# Binder mutations against a neocarzinostatin family protein

The target is a neocarzinostatin family protein from Micromonosporaceae.

Target sequence: MSLSRHFRRVLTAAVVMTATAVTTAAPAFAAAVIPLSWTASYAGAQAGGTATYTQDPFGITRTTTVKGVIKTGSGSGCFHAVIDAQGTSWTSPATCSGETAQSFLTTFQAVSIGRVPTVRLCSAAGTSACGTAVPLW

Starting minibinder: NNNNDYSRPYLLRMMRKFEQLFRIMMRKVPYLSPEDFQILIDRMERAIEKYGLPDDFYDYVEQVKEVHRRAQ

Predicted starting complex, target first:
Amino acid sequence: MSLSRHFRRVLTAAVVMTATAVTTAAPAFAAAVIPLSWTASYAGAQAGGTATYTQDPFGITRTTTVKGVIKTGSGSGCFHAVIDAQGTSWTSPATCSGETAQSFLTTFQAVSIGRVPTVRLCSAAGTSACGTAVPLW
Amino acid sequence: NNNNDYSRPYLLRMMRKFEQLFRIMMRKVPYLSPEDFQILIDRMERAIEKYGLPDDFYDYVEQVKEVHRRAQ
Repeated sequence: MSLSRHFRRVLTAAVVMTATAVTTAAPAFAAAVIPLSWTASYAGAQAGGTATYTQDPFGITRTTTVKGVIKTGSGSGCFHAVIDAQGTSWTSPATCSGETAQSFLTTFQAVSIGRVPTVRLCSAAGTSACGTAVPLW
Repeated sequence: NNNNDYSRPYLLRMMRKFEQLFRIMMRKVPYLSPEDFQILIDRMERAIEKYGLPDDFYDYVEQVKEVHRRAQ
């Protein structure tokens, strides 16, 4: 079924109930979401942080904010976090052995159904080897 | 036949949000499986019906379908 034939229902002249001073009647559909904790590791380094999102009123897209910190721990070399969001990716600044732990913050949009966006901790060196992907929702 | 008695300012706000959603969908649909794509299309159609958006909003849905089809 593809066609507006089934959906050509007209309803609704939304007349304000009118003369009633209209309150902001309709609630925003976007839900406040408790931050989700995540952790990722690779080769002795660790990253962790939080992810939060808001959803549009139709339940179709989410705007997701990810905060994280990379600690090299016993890892050697440089590491960065890689976020994959349904065919697009974002890469954090690198943090290298001996450096102070580095934080990052990013925001992206994704659809609410389908592959869950993930974060991985990866070597920032030529091979770009990575640990296990961790879900952000 | 849903709860479609929304005020005109609210309806206009929902129309604008649907258009923002359309722009996001246009960027992401190439990466959706057929099953996930169909679920999201169904939700777009339900949103048009639920909020009583104008029938021409189904043209957005058809454009999203075309982008997905071309990406397959």

All structures and binding outcomes here are computed predictions, untested by experiment.

## 1. Positions 7 and 21

What do alanine in place of the binder's Ser7 and glutamate in place of its Leu21 do to binding?

They greatly impair predicted binding, and no reliable pose emerges. Ser7 has no lasting target contact, whereas Leu21, in helix 1, rests against the target's Phe58 and Ile60. A charge on that hydrophobic patch is the likelier cause, though neither mutation is tested alone.

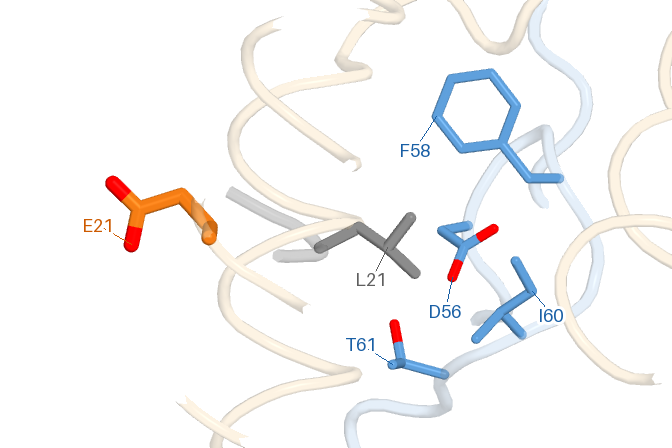
Glutamate in place of Leu21, overlaid on the earlier pose near target Phe58 and Ile60, with the old side chain gray, the new one orange and target residues blue. Each close-up shows one of several predicted models, with close polar atoms joined by dashes; the text counts only contacts that most of the models share.

## 2. Position 36

With lysine in place of Asp36, does the binder retain less affinity than the starting design?

Yes, it is predicted to retain far less. Asp36, in helix 2, lies against the target's Ile113 and Gly114, while the lysine candidate cannot be placed with confidence. A positive charge may be unwelcome so near the target's Arg115.

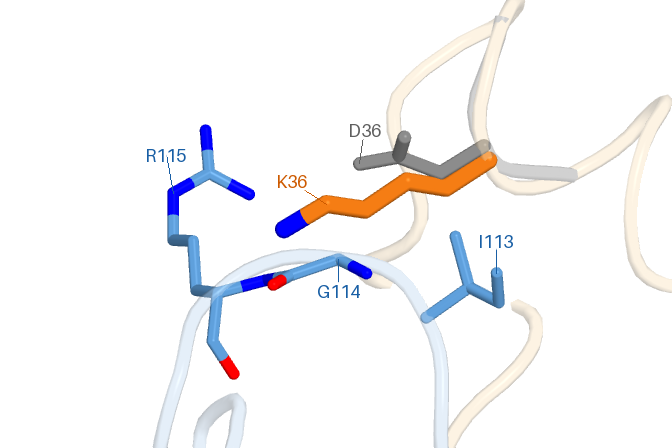
Lysine in place of Asp36, overlaid on the earlier pose, with target Ile113, Gly114 and Arg115.

## 3. Position 24

Does leucine in place of the binder's Ile24 improve recognition of the target?

No, predicted recognition worsens. Both isomers reach from helix 1 to the target's Thr61 and Gln109, but the pose shifts. Binder Leu21 trades target Ile60 for Asp56 and Thr61, and binder Tyr31 leaves target Gln86 and Gly87. The altered branching may seat the helix less well.

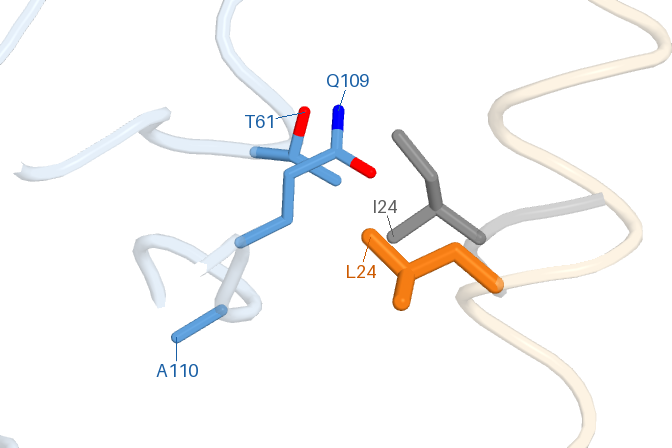
Leucine in place of Ile24, with target Thr61, Gln109 and Ala110.

## 4. Position 28

How is binding affected by asparagine in place of the binder's Lys28?

Positively, the prediction says. Lys28, in helix 1, hydrogen-bonds to the target's Thr88 and the backbone of its Ala85 and Gln109. In a shifted pose, asparagine keeps contact with target Val111, touches Gln86, and hydrogen-bonds to Arg115 and the Ile113 backbone. A short, neutral amide plausibly suits this arginine-bearing loop better than a positive charge. This candidate becomes the working design.

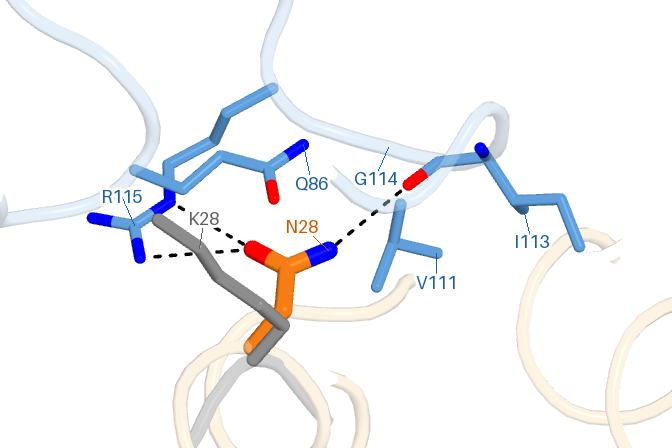
Asparagine in place of Lys28, with target Gln86, Val111, Ile113 and Arg115.

## 5. Position 43

Does glutamine in place of Arg43 make the binder bind better?

No, it is expected to bind worse. Arg43, in helix 2, lies along the target's Ile60 and Ile113 and hydrogen-bonds to its Ser112 and Gly59 backbone. Glutamine keeps only the Ile60 contact, apparently being too short to bridge the two loops. Binder Asn28 also loses its bond to target Arg115.

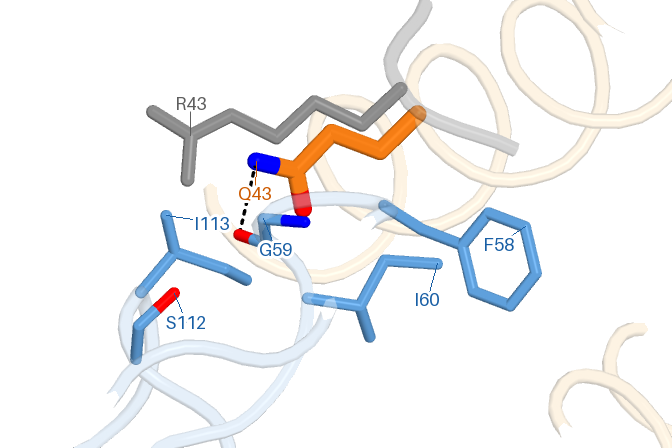
Glutamine in place of Arg43, with target Gly59, Ile60, Ser112 and Ile113.

## 6. Positions 27 and 31

What do valine in place of the binder's Arg27 and phenylalanine in place of its Tyr31 do to binding?

They impair it in the model. In helix 1, position 27 only grazes the target before and after, and either ring at 31 meets target Arg115. Binder Ile24 loses target Ala110, but the contacts neither clearly explain the decline nor single out one mutation.

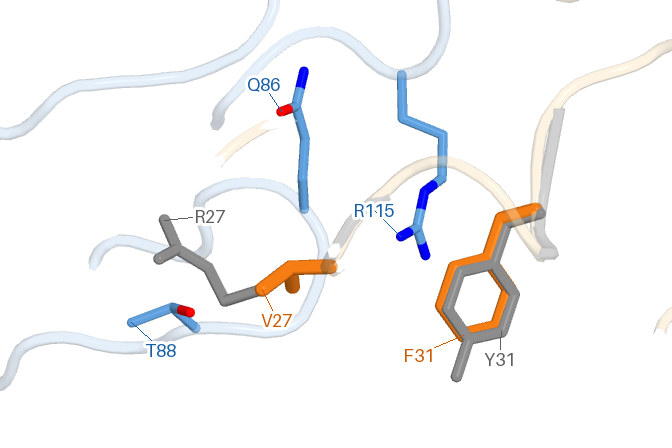
Valine in place of Arg27 and phenylalanine in place of Tyr31, with target Gln86, Thr88 and Arg115.

## 7. Position 51

With valine in place of Tyr51, does the binder retain less affinity than the working design?

Yes, its computed affinity is lower. Tyr51, in helix 2, presses against the target's Phe58, which valine scarcely reaches. The pose shifts, and binder Asn28 loses its hydrogen bonds to target Ile113 and Arg115. The large ring probably helps hold the binder in register.

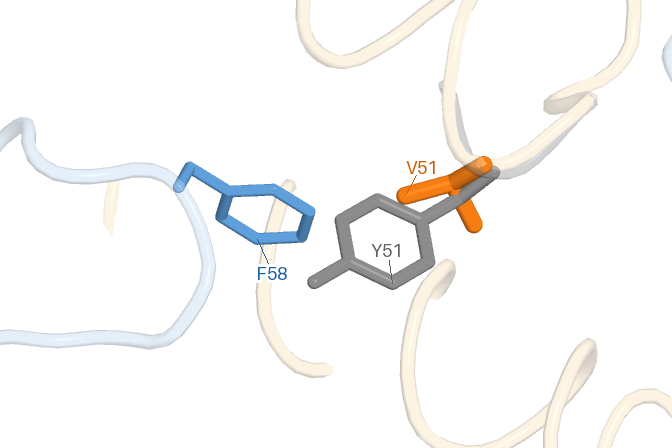
Valine in place of Tyr51, with target Phe58.

## 8. Positions 25 and 28

Do leucine in place of the binder's Met25 and glutamate in place of its Asn28 improve recognition?

Yes, predicted recognition improves. Leucine, in helix 1, keeps methionine's contact with target Ile60. Glutamate still touches target Gln86 and Val111, and replaces asparagine's hydrogen bonds with a salt bridge to Arg115 and a bond to that residue's backbone. Charge pairing is an appealing explanation, although leucine's share cannot be separated out. Both mutations enter the working design.

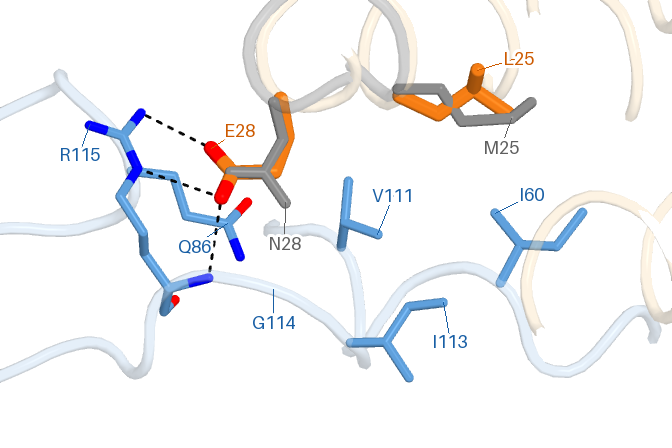
Glutamate in place of Asn28 and leucine in place of Met25, with target Ile60, Gln86, Val111 and Arg115.

## 9. Position 24

How is binding affected by leucine in place of Ile24 in this working design?

Hardly at all, by prediction. Isoleucine here touches target Gln109, and leucine adds Thr61 and Ala110 to no evident benefit. The same mutation hurts in candidate 3, so its effect seems to depend on the surrounding residues. Ile24 stays.

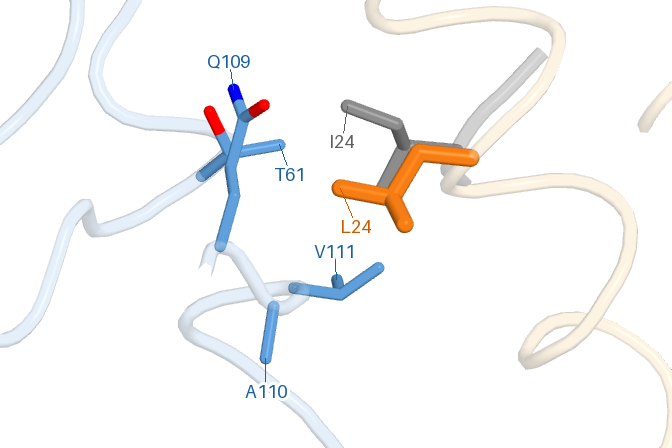
Leucine in place of Ile24, with target Thr61, Gln109, Ala110 and Val111.

## 10. Positions 21 and 39

Do proline in place of Leu21 and threonine in place of Ile39 make the binder bind better?

No, predicted binding stays about the same. Proline keeps target Asp56 and exchanges Phe58 for Ile60, while threonine, in helix 2, preserves the contact with target Ile113. As the pose shifts, binder Gln20 gains a hydrogen bond to target Gln109, but binder Met14 and Lys17 leave target Pro57. Gains and losses may cancel, and neither mutation is kept.

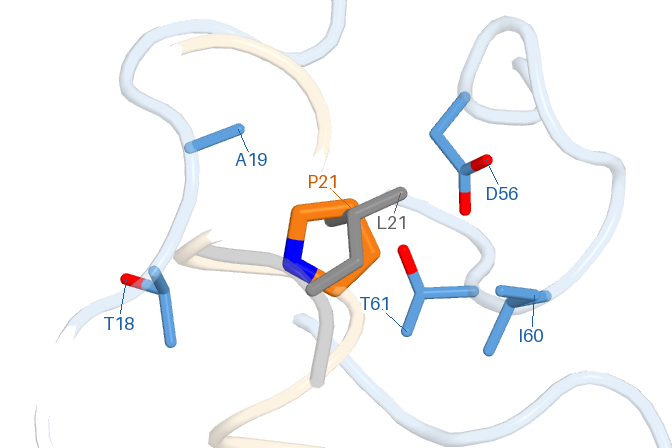
Proline in place of Leu21, with target Asp56, Ile60 and Thr61.

## 11. Position 51

What does phenylalanine in place of the binder's Tyr51 do to binding?

It has essentially no predicted effect. The ring still meets target Phe58 and also touches Pro57. Set beside the valine result, this suggests that the ring matters and the hydroxyl is dispensable. The working design keeps Tyr51.

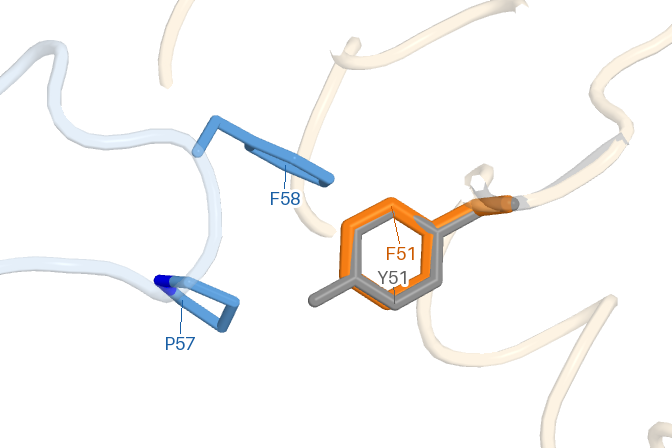
Phenylalanine in place of Tyr51, with target Pro57 and Phe58.

## 12. Position 14

With tyrosine in place of Met14, does the binder retain less affinity than the working design?

No, its modelled affinity is about the same. Either side chain reaches from helix 1 to cover target Pro57 and Phe58, though with tyrosine, binder Lys17 loses touch with Pro57. A ring seems to offer nothing beyond methionine's nonpolar surface, and Met14 stays.

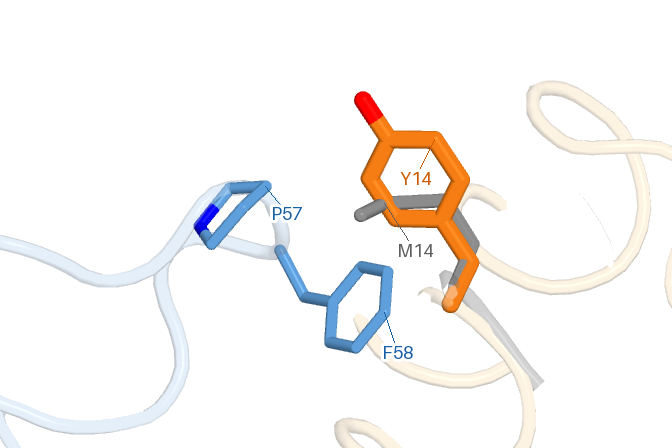
Tyrosine in place of Met14, with target Pro57 and Phe58.

## 13. Positions 39 and 40

Do leucine in place of the binder's Ile39 and arginine in place of its Leu40 improve recognition?

No, predicted recognition worsens sharply, leaving no dependable pose. In the working design, these helix 2 residues touch target Ile113 and Ile60, respectively. Forcing a charge against a hydrophobic surface is probably more disruptive than exchanging isomers, but the paired mutations leave that unproven.

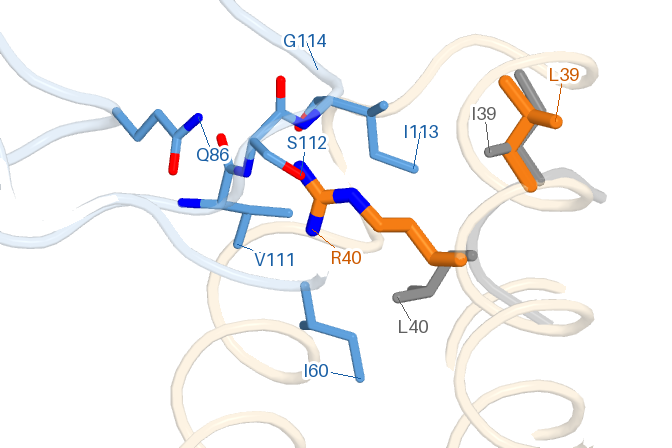
Arginine in place of Leu40 and leucine in place of Ile39, overlaid on the earlier pose, with target Ile60, Val111 and Ile113.

## 14. Positions 28 and 47

How is binding affected by arginine in place of the binder's Glu28 and leucine in place of its Ala47?

Very negatively, in the model. The salt bridge to target Arg115 disappears, and in a shifted pose arginine bonds to the target's Gln109 backbone, as the original lysine does. Like charges may be repelling each other. Leucine, in helix 2, keeps alanine's contact with target Phe58, though its bulk could also contribute.

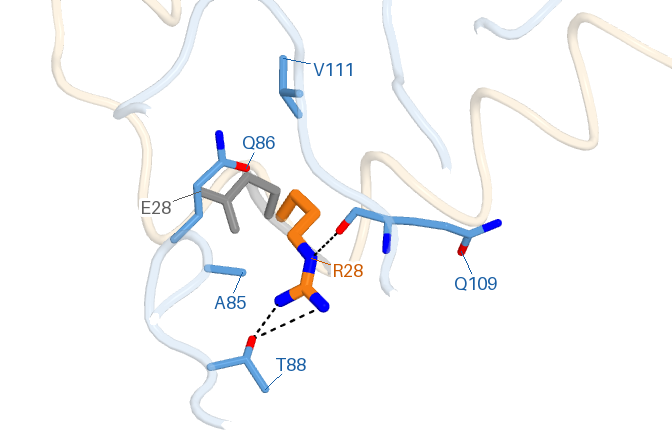
Arginine in place of Glu28, with target Gln86, Gln109 and Val111.

## 15. Position 17

Does phenylalanine in place of Lys17 make the binder bind better?

No, it is predicted to bind worse. Lys17, in helix 1, lies against target Pro57 and Phe58, whereas phenylalanine meets Asp56 and Phe58 in a different pose. The rigid ring may not fit where the flexible chain does.

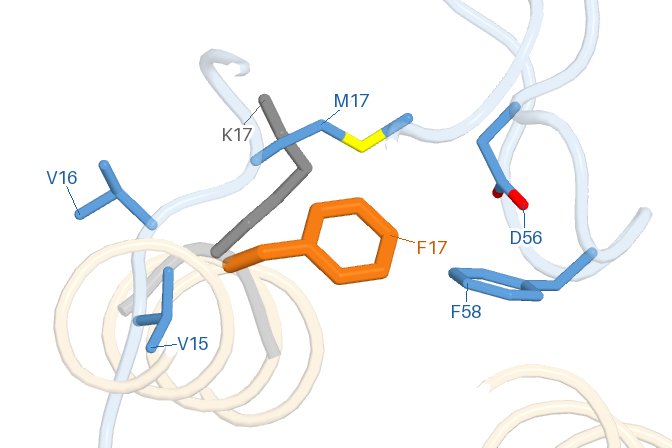
Phenylalanine in place of Lys17, with target Asp56 and Phe58.

## 16. Positions 28 and 51

What do serine in place of the binder's Glu28 and alanine in place of its Tyr51 do to binding?

They severely impair predicted binding. Serine hydrogen-bonds to target Gln86 but gives up Arg115, alanine loses tyrosine's hold on target Phe58, and the pose shifts. Weakening both ends of the interface at once may explain the size of the drop.

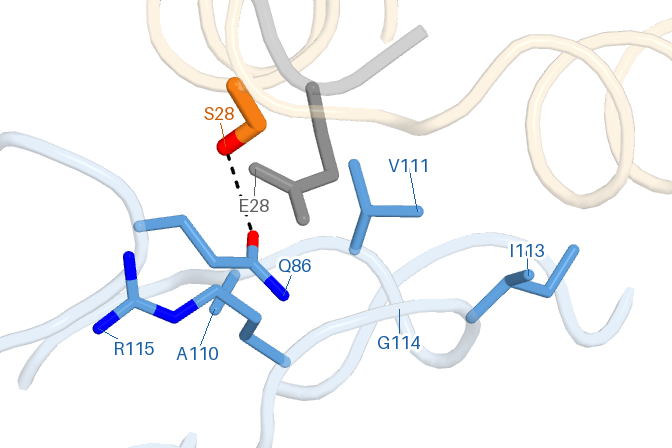
Serine in place of Glu28, with target Gln86, Val111 and Arg115.

## 17. Positions 28 and 44

With methionine in place of Glu28 and leucine in place of Met44, does the binder retain less affinity than the working design?

Yes, far less is predicted. Of glutamate's target partners, methionine keeps only Val111. Leucine, in helix 2, sits more firmly on target Ile60 than Met44 does, but the pose shifts and binder Leu40 loses that contact. The missing salt bridge is the likely cause, though this pair cannot establish it.

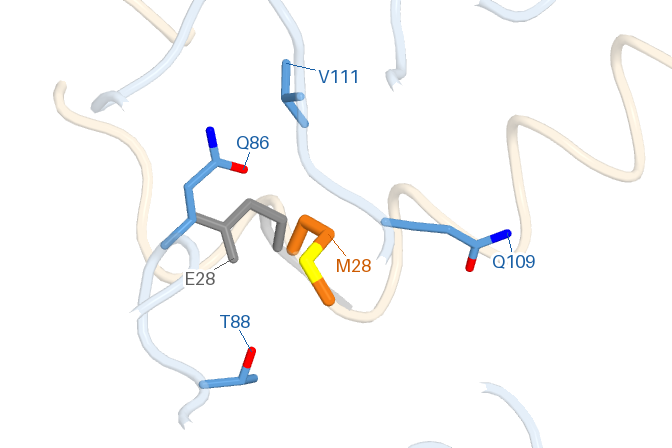
Methionine in place of Glu28, with target Gln86, Gln109 and Val111.

## 18. Position 21

Does alanine in place of the binder's Leu21 improve recognition of the target?

Yes, predicted recognition improves. Leucine touches target Asp56 and Phe58, while alanine settles on Ile60. Binder Gln20 gains a hydrogen bond to target Gln109, and binder Leu25 and Asp36 reach target Val111 and Ile113, respectively. A small side chain probably lets the helix sit closer, without the backbone strain that proline can bring. This mutation joins the working design.

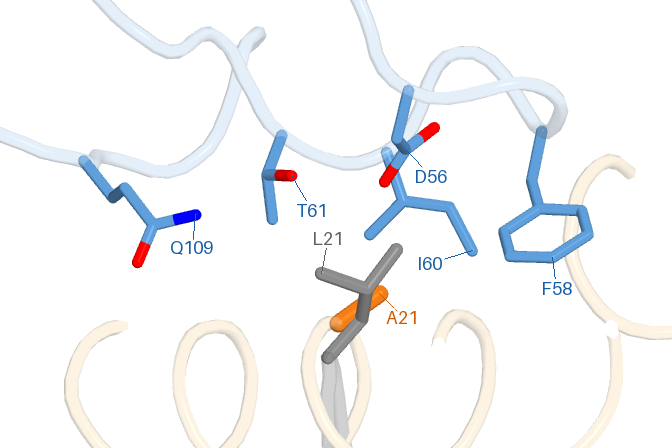
Alanine in place of Leu21, with target Asp56, Phe58, Ile60 and Gln109.

## What the predictions favor

Candidate 18 is the best overall, with far better predicted binding than the start. It carries alanine in place of Leu21, leucine in place of Met25 and glutamate in place of Lys28.

Its sequence: NNNNDYSRPYLLRMMRKFEQAFRILMREVPYLSPEDFQILIDRMERAIEKYGLPDDFYDYVEQVKEVHRRAQ

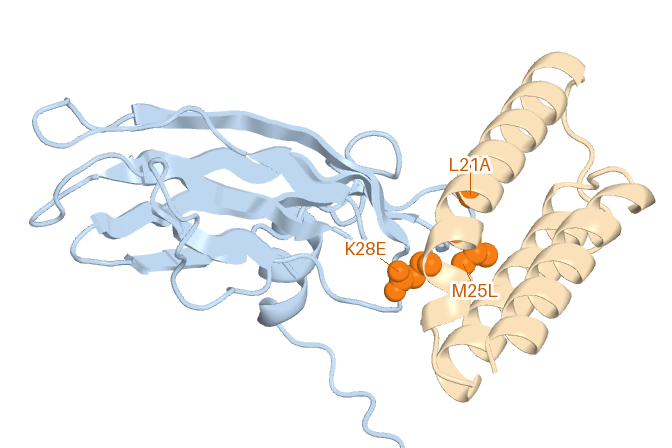
The whole final complex, with the target pale blue, the binder pale orange and side chains that differ from the start as orange spheres.

The predictions favor nonpolar cover for the target's Pro57 and Phe58, supplied by binder Met14, Phe18, Ala47, Tyr51 and the chain of Lys17. Position 51 does best with an aromatic ring, and 14 accepts methionine or tyrosine. Binder Leu25, Ile39, Leu40 and Met44 cover the hydrophobic patch of target Ile60, Val111 and Ile113, with a small alanine preferred at 21 and Ile24 resting on the neighboring strands.

Among polar contacts, they favor glutamate at binder position 28 to pair with target Arg115, and arginine at 43 to bridge target Gly59 and Ser112.

They disfavor lysine at binder position 36, glutamine at 43, small side chains at 51 and phenylalanine at 17. Charges at 21 or 40 and the loss of Glu28 also look costly, although that evidence comes from paired mutations.